Researcher: The target is a DapH/DapD/GlmU-related protein from Bacteroides acidifaciens.

Target sequence: MDTITQLKEKLRGIKRMIKWFLNQSSFVNRLGYRASNAILELPCVIDSPEGVYLYENTRLRSNCCILNSPERKVIINKYSAIACGCTFITNGHKSTVSIPHIILGASHINDKSGDIIIGEDVWVGANCTFMPGINIGRGAVIGSGALVTKDVPPYAVVVGSPAKIVAKKFELDDIIRHEQHLYSESERMTKQELDKIFEANFQGKKVFGTNQPLTSDDNLRLQSVKRSFRFIEPF

Starting minibinder: GMTIPEFIKFLREVLAATEVQARWLASQARMAANRARRQRGDGGRERRSEATARHNARQNQVFEGYADDLRWLIDILERAQQ

Structure prediction before any mutation:
């Protein structure tokens, strides 16, 4: 391959990447809400940006797909982090006798749709899928590769396809202390609420998280990340 | 128009996005390869996972090449500004 042909191929590739980038970035300024410190990593797919809400101290990693109609919302509440490759599906098509899918889906006949709401301080692992109408409770952990077909209770750790509860994030007393650090008094979950959640969901479940004290090095690294993320301290 | 410094800044944004995509494709290739190893002896699933791994590895190479070409152009333009 001669030098002129090599140069033309390089420039053609660069032009392709410019076009790709411009297409990927067209929605960044059209989100329904995006806090100034919310991190949205490109590339991603967002069908209806006006329905997407990214609150303070959130991170949506690259290659996520938000498949929503204009009237359907995907809400990511404060302190939550969504790893790469997650898919949020707010609109479902219901297979209907005598109507082939190619025209059924676009016709929106018998659709099963619902907003997806990610609570505060949720960690979503890579390559998770959320079905229409799913609410993820505050503090939940969603293991990588999970298919979430049902609501997830606060402070539950779920894994698998379909996702199942495998652990509680913290012991009850640690959740109370955690809540005191992150939320104002009126925003906190009560012990009575937490007792009900524990009784219904966490009987016999192990603890996923830790209450180990931070080392001095841990604290230094934490402060560096807070600066990098422009973290807004709680209350 | 766009000035040369503005174009360099724009190309650096394009480069950053290209690098993110390259890392994503590499990660997807590793995940598929790991899945294929877990599926050893399950011929159909193993073959599908291996094919996914090869596809993503090839696409990673394509995006790494685009990133190299973007760096090359940025370097040329920055030298022209000197």
């Amino acid at each position: 391959m001669d030098t002129i042909t090599q140069l033309k191929e390089k420039l053609r590739g660069i032009k392709r990447m410019i076009k790709w980038f411009l297409n990927q970035s067209s929605f960044v300024n059209r989100l329904g809400y995006r806090a100034s410190n919310a991190i949205l990593e490109l590339p991603c797919v967002i069908d209806s940006p006006e329905g997407v809400y990214l609150y303070e101290n959130t991170r949506l990693r690259s290659n996520c797909c938000i498949l929503n109609s204009p009237e359907r919302k995907v809400i990511i509440n404060k302190y939550s982090a969504i790893a790469c490759g997650c898919t949020f599906i707010t609109n479902g098509h219901k297979s209907t006798v005598s109507i082939p899918h190619i025209i059924l889906g676009a016709s929106h006949i018998n659709d099963k749709s619902g907003d997806i709401i990610i609570g505060e301080d949720v960690w979503v692992g890579a390559n998770c899928t959320f079905m229409p109408g799913i609410n993820i409770g505050r503090g939940a952990v969603i293991g990588s590769g999970a298919l979430v077909t049902k609501d997830v209770p606060p402070y539950a750790v779920v894994v698998g396809s379909p996702a199942k509860i495998v652990a509680k994030k913290f012991e009850l007393d640690d959740i109370i202390r955690h809540e005191q650090h992150l939320y104002s008094e009126s925003e906190r979950m009560t012990k009575q609420e937490l007792d009900k959640i524990f009784e219904a969901n966490f009987q016999g479940k192990k603890v996923f998280g830790t209450n180990q004290p931070l080392t001095s090095d841990d604290n230094l690294r934490l402060q560096s990340v807070k600066r990098s993320f422009r973290f807004i301290e709680p209350f | 128009g766009m000035t040369i410094p503005e174009f360099i800044k724009f190309l650096r944004e394009v480069l950053a996005a290209t690098e993110v995509q390259a890392r994503w494709l590499a990660s997807q290739a590793r995940m598929a390869a790991n899945r294929a190893r877990r599926q050893r002896g399950d011929g159909g699933r193993e073959r599908r996972s291996e094919a996914t791994a090869r596809h993503n590895a090839r696409q990673n190479q394509v995006f790494e090449g685009y990133a190299d070409d973007l760096r090359w152009l940025i370097d040329i333009l920055e030298r022209a500004q000197q």

Modeller: All structures and binding outcomes here are computed predictions, not measurements.

Researcher: What happens with binder mutations Asp69 to Glu and Trp72 to Gln?

Modeller: Both original residues touch target Lys10 and Ile14; the aspartate forms a salt bridge with that lysine, and the tryptophan also reaches target Leu7. Predicted binding is far weaker, with no reliable pose. Losing the broad indole surface may be responsible.

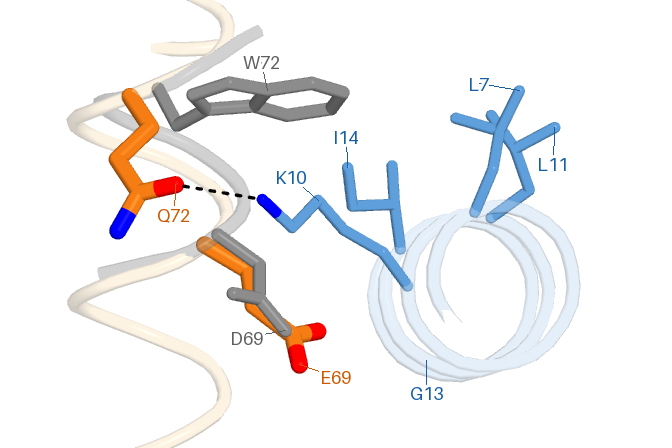
Asp69 to Glu and Trp72 to Gln near target Leu7, Lys10 and Ile14, with old side chains gray, new ones orange and target residues blue. Here and below, any dashes link polar atoms that lie close in one sampled model; a bond that most other predictions lack is treated as absent in the text.

Researcher: And Trp24 to Phe, Phe63 to Trp and Asp69 to Asn?

Modeller: Binder Trp24 lies against target Asn63, Cys84 and Gly85, hydrogen bonding to the asparagine. Binder Phe63 meets target Met17 and Trp20, and Asp69 pairs with target Lys10. This variant ranks better and becomes the parent for further mutations. All three keep their neighbours, though the hydrogen bond and salt bridge disappear, and binder Leu70 gains target Met17. Improved nonpolar fit may outweigh those losses.

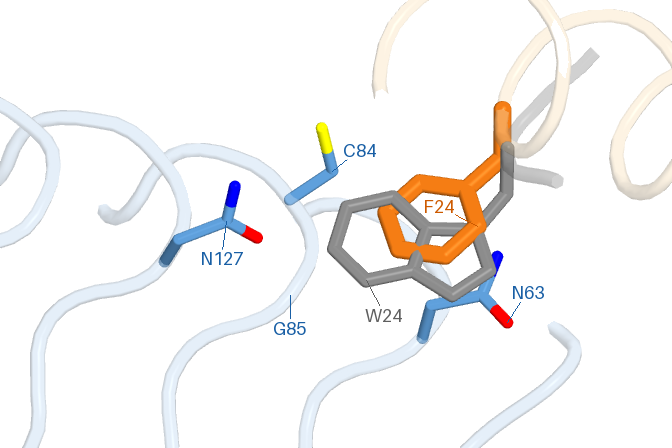
Trp24 to Phe beside target Asn63, Cys84 and Gly85.

Researcher: What about Phe24 to Trp with Tyr66 to Lys?

Modeller: The phenylalanine covers target Asn63, Cys84 and Gly85; the tyrosine touches target Met17 and hydrogen bonds to target Arg16. The pair is predicted to diminish binding sharply. The Cys84 and Arg16 contacts vanish, and target Met17 trades binder Leu70 for Thr18. Lysine may also be unwelcome near a positive arginine.

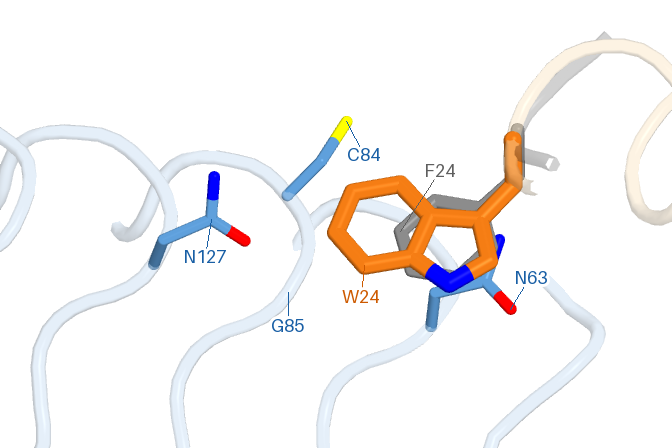
Phe24 to Trp beside target Asn63, Cys84 and Gly85.

Researcher: Glu13 to Gly and Gln21 to Ala?

Modeller: The glutamate rests on target Phe21, while the glutamine touches target Trp20 and hydrogen bonds to target Asn63. This is a far poorer predicted binder, without a dependable pose. Glycine may loosen the first helix, and alanine cannot make that hydrogen bond.

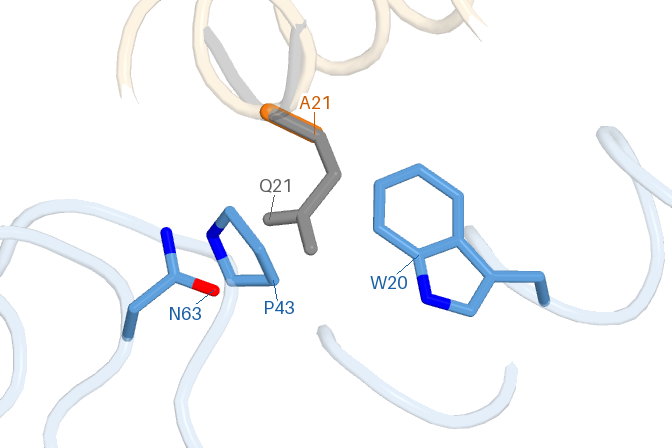
Gln21 to Ala, overlaid on the parent's pose, near target Trp20, Pro43 and Asn63.

Researcher: How do Ala17 to Ser, Phe24 to Thr and Tyr66 to Trp fare?

Modeller: The alanine meets target Trp20 and Phe21, the phenylalanine the target loops around Cys84, and the tyrosine target Arg16 and Met17. The variant ranks far worse, and its placement is uncertain. Serine and threonine probably offer these patches too little nonpolar surface.

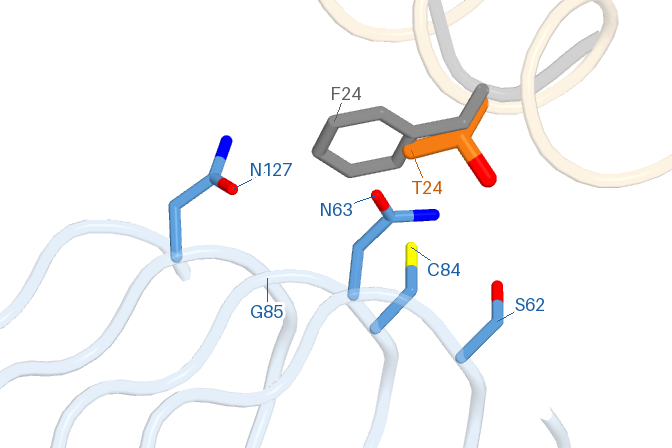
Phe24 to Thr, overlaid on the parent's pose, near target Asn63, Cys84 and Gly85.

Researcher: Glu13 to Arg with Asn69 to Asp?

Modeller: The glutamate touches target Phe21, and the asparagine target Lys10 and Ile14. Predicted binding is weaker. Those contacts persist and the salt bridge returns, so the contacts don't explain the decline.

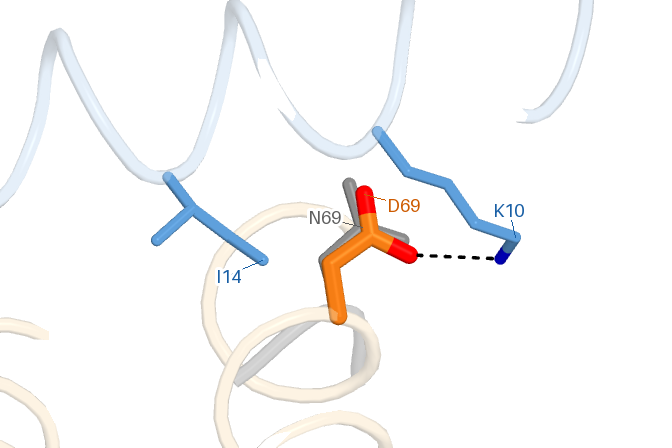
Asn69 to Asp beside target Lys10 and Ile14.

Researcher: What of Phe10 to Arg, Glu13 to Ser and Leu73 to Phe?

Modeller: Binder Phe10 spans target Ile18, Phe21 and Leu22, the glutamate shares target Phe21, and the leucine meets target Ile14. The combination is predicted to be very harmful, leaving no trustworthy pose. Charged arginine likely suits that hydrophobic patch poorly.

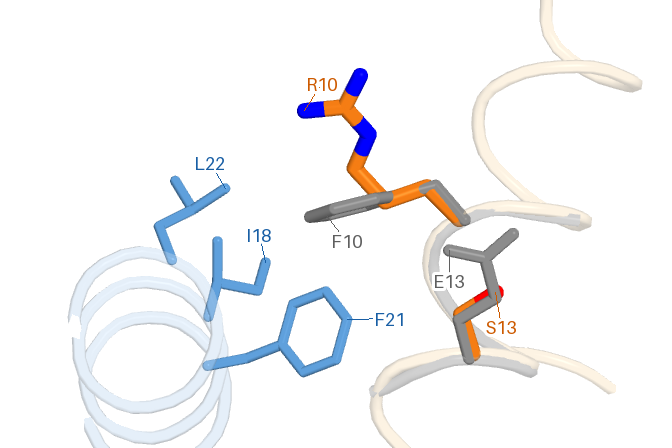
Phe10 to Arg and Glu13 to Ser, overlaid on the parent's pose, near target Ile18, Phe21 and Leu22.

Researcher: Val14 to Pro, Asn69 to Tyr and Leu70 to Met?

Modeller: The valine nestles among target Met17, Ile18 and Phe21. The asparagine touches target Lys10 and Ile14, and the leucine target Ile14 and Met17. This ranks far worse, with no clear binding arrangement. Proline lacks a backbone amide hydrogen and may disrupt the first helix.

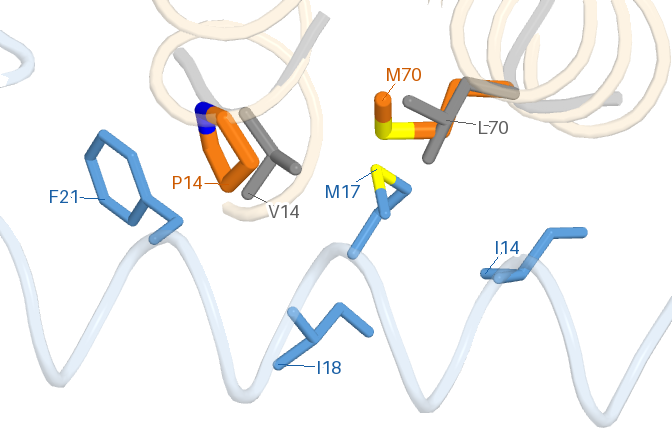
Val14 to Pro and Leu70 to Met, overlaid on the parent's pose, near target Ile14, Met17 and Phe21.

Researcher: And Phe10 to Leu, Val14 to Met and Tyr66 to Gln?

Modeller: The first two share target Ile18 and Phe21, while the tyrosine engages target Arg16 and Met17. Predicted binding is much weaker, and the pose is unresolved. Removing two rings while lengthening the valine may spoil the fit along the target helix.

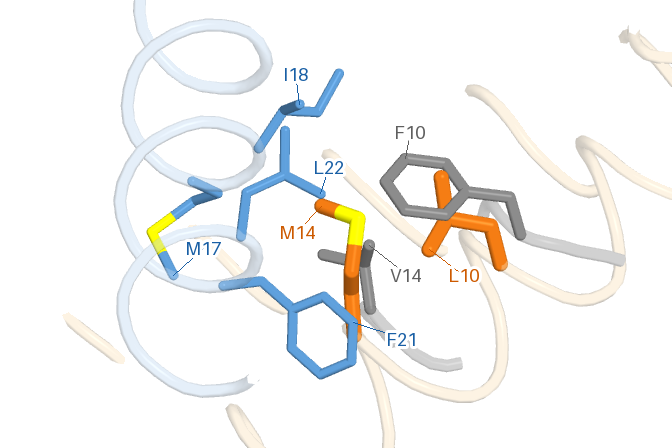
Val14 to Met and Phe10 to Leu near target Met17, Ile18, Phe21 and Leu22.

Researcher: Glu13 to Asn with Thr18 to Val?

Modeller: The glutamate leans on target Phe21, and the threonine only grazes target Met17 and Trp20. The result is a poorer predicted binder. Valine settles against both and binder Gln21 gains target Pro43, but asparagine hardly reaches target Phe21 and binder Leu70 loses target Met17. The losses may outweigh the gains.

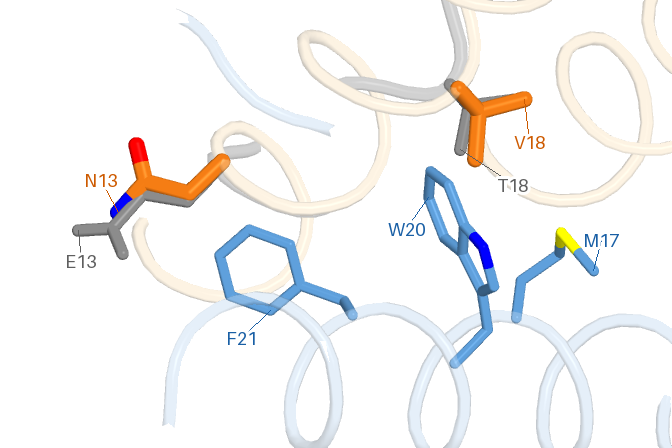
Thr18 to Val and Glu13 to Asn near target Met17, Trp20 and Phe21.

Researcher: What about Glu13 to Arg with Ala17 to Leu?

Modeller: Both original residues touch target Phe21, and the alanine also meets target Trp20. The pair is predicted to boost binding greatly, giving a new parent. Arginine keeps its position's contact, leucine additionally reaches target Gln24, Leu42 and Pro43, and binder Gln21 gains that proline too. Leucine plausibly fills space between the target's helix and loop, though its effect is not isolated.

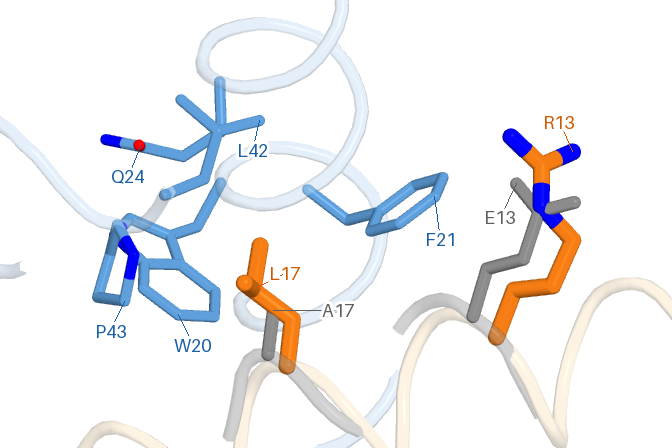
Ala17 to Leu and Glu13 to Arg near target Trp20, Phe21, Gln24, Leu42 and Pro43.

Researcher: Tyr66 to Gln and Leu70 to Ser?

Modeller: Both original residues rest on target Met17; the tyrosine also bonds to target Arg16, and the leucine touches target Ile14. This variant ranks far worse and cannot be placed reliably. Two polar replacements probably erode the second helix's hydrophobic face.

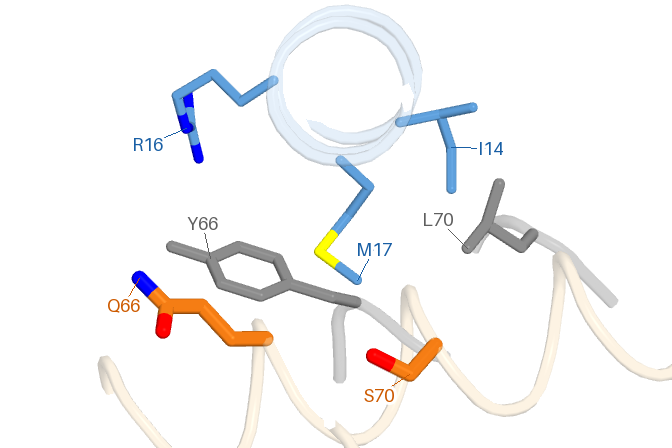
Tyr66 to Gln and Leu70 to Ser near target Ile14, Arg16 and Met17.

Researcher: How about Thr18 to Ile with Asn56 to Phe?

Modeller: The threonine brushes target Met17 and Trp20, and the asparagine has no consistent target partner. This is a better predicted binder and becomes the parent. Isoleucine sits against target Met17, while phenylalanine also lacks a steady partner. Binder Trp72 gains target Leu11, and binder Val14 loses target Ile18. Added hydrophobic contact may help, but an indirect effect from position 56 remains possible.

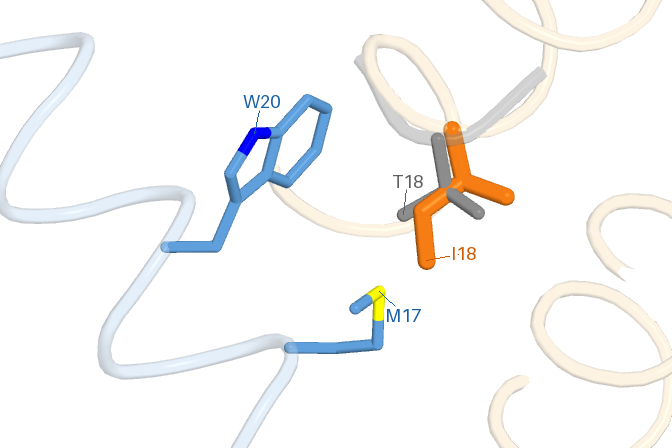
Thr18 to Ile beside target Met17 and Trp20.

Researcher: Leu11 to Phe, Gln21 to Leu and Tyr66 to Phe?

Modeller: The leucine touches target Ile18, and the tyrosine target Met17. The glutamine meets target Pro43 and hydrogen bonds to target Asn63. Predicted binding is far weaker, with no credible pose. Losing that bond or crowding binder position 11 could explain it.

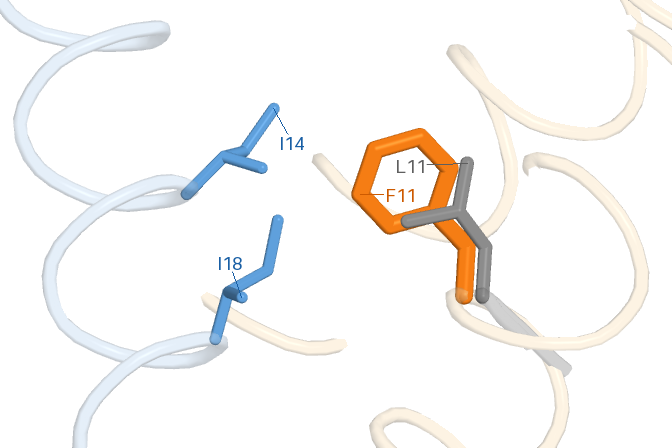
Leu11 to Phe, overlaid on the parent's pose, near target Ile14 and Ile18.

Researcher: And Phe10 to Leu with Leu17 to Phe?

Modeller: The phenylalanine covers target Ile18, Phe21 and Leu22, while the leucine bridges the target's helix and loop. The swap is predicted to be very harmful. Binder Leu10 keeps only target Phe21, and binder positions 17 and 21 both lose target Pro43. Binder Phe7 and Val14 pick up target Ile18, apparently too little compensation. Shape seems to matter alongside hydrophobicity.

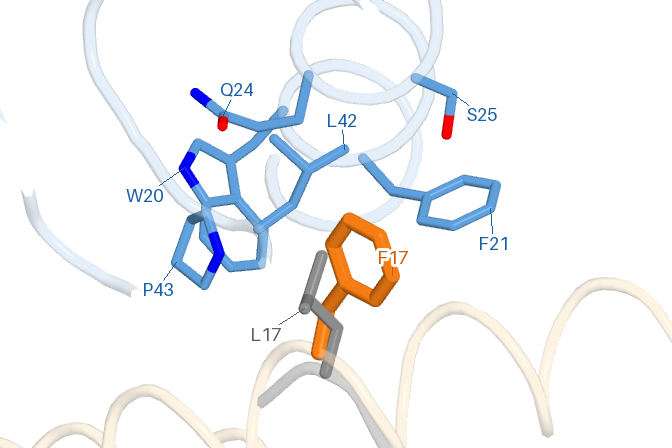
Leu17 to Phe near target Trp20, Phe21, Leu42 and Pro43.

Researcher: Arg13 to Glu with Leu17 to Met?

Modeller: The arginine touches target Phe21, and the leucine target Trp20, Phe21, Gln24, Leu42 and Pro43. The pair is predicted to be harmless, ranking about the same, so the parent stays. All those contacts remain, suggesting that flexible methionine fills the same space and that charge at position 13 matters little.

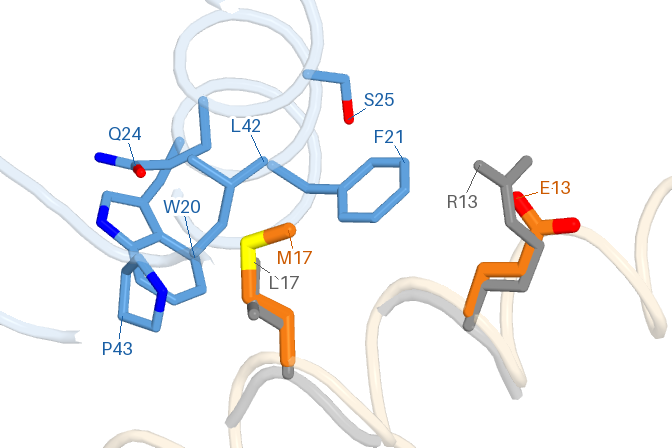
Leu17 to Met and Arg13 to Glu near target Trp20, Phe21, Leu42 and Pro43.

Researcher: Which design is best overall?

Modeller: The one carrying Glu13 to Arg, Ala17 to Leu, Thr18 to Ile, Trp24 to Phe, Asn56 to Phe, Phe63 to Trp and Asp69 to Asn. It ranks far better than the start, with a confidently predicted interface.

Final sequence: GMTIPEFIKFLRRVLALIEVQARFLASQARMAANRARRQRGDGGRERRSEATARHFARQNQVWEGYADNLRWLIDILERAQQ

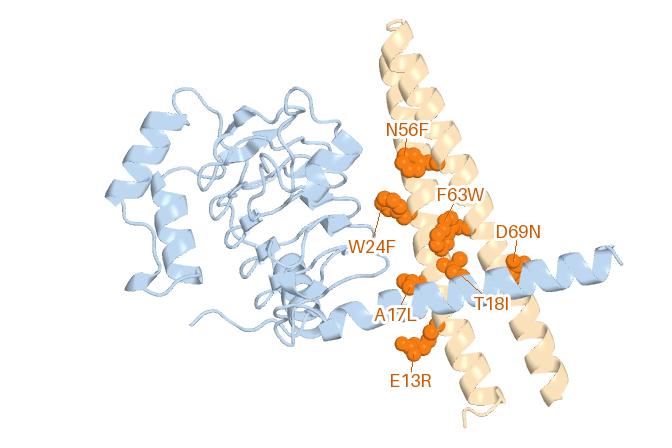
The final complex, with the target pale blue, the binder pale orange and side chains that differ from the start as orange spheres.

Researcher: What does this target want from a binder?

Modeller: The predictions favor a closely fitted hydrophobic face along the target's Ile14, Met17, Ile18, Trp20 and Phe21. On the binder's first helix, that means Phe10, Leu11, compact Val14 and Ile18, with leucine or methionine at 17 reaching target Leu42 and Pro43. Position 13 accepts a long side chain of either charge. Binder Gln21 supplies a hydrogen bond to target Asn63, and binder Phe24 covers the neighbouring loops. On the second helix, the predictions favor aromatic Trp63, Tyr66 and Trp72, leucines at 70 and 73, and neutral Asn69, without needing a salt bridge.

They disfavor polar replacements on the hydrophobic face, proline or glycine in the first helix, and exchanging the ring at 10 with the leucine at 17. Because every variant combines mutations, each single-position preference remains an inference.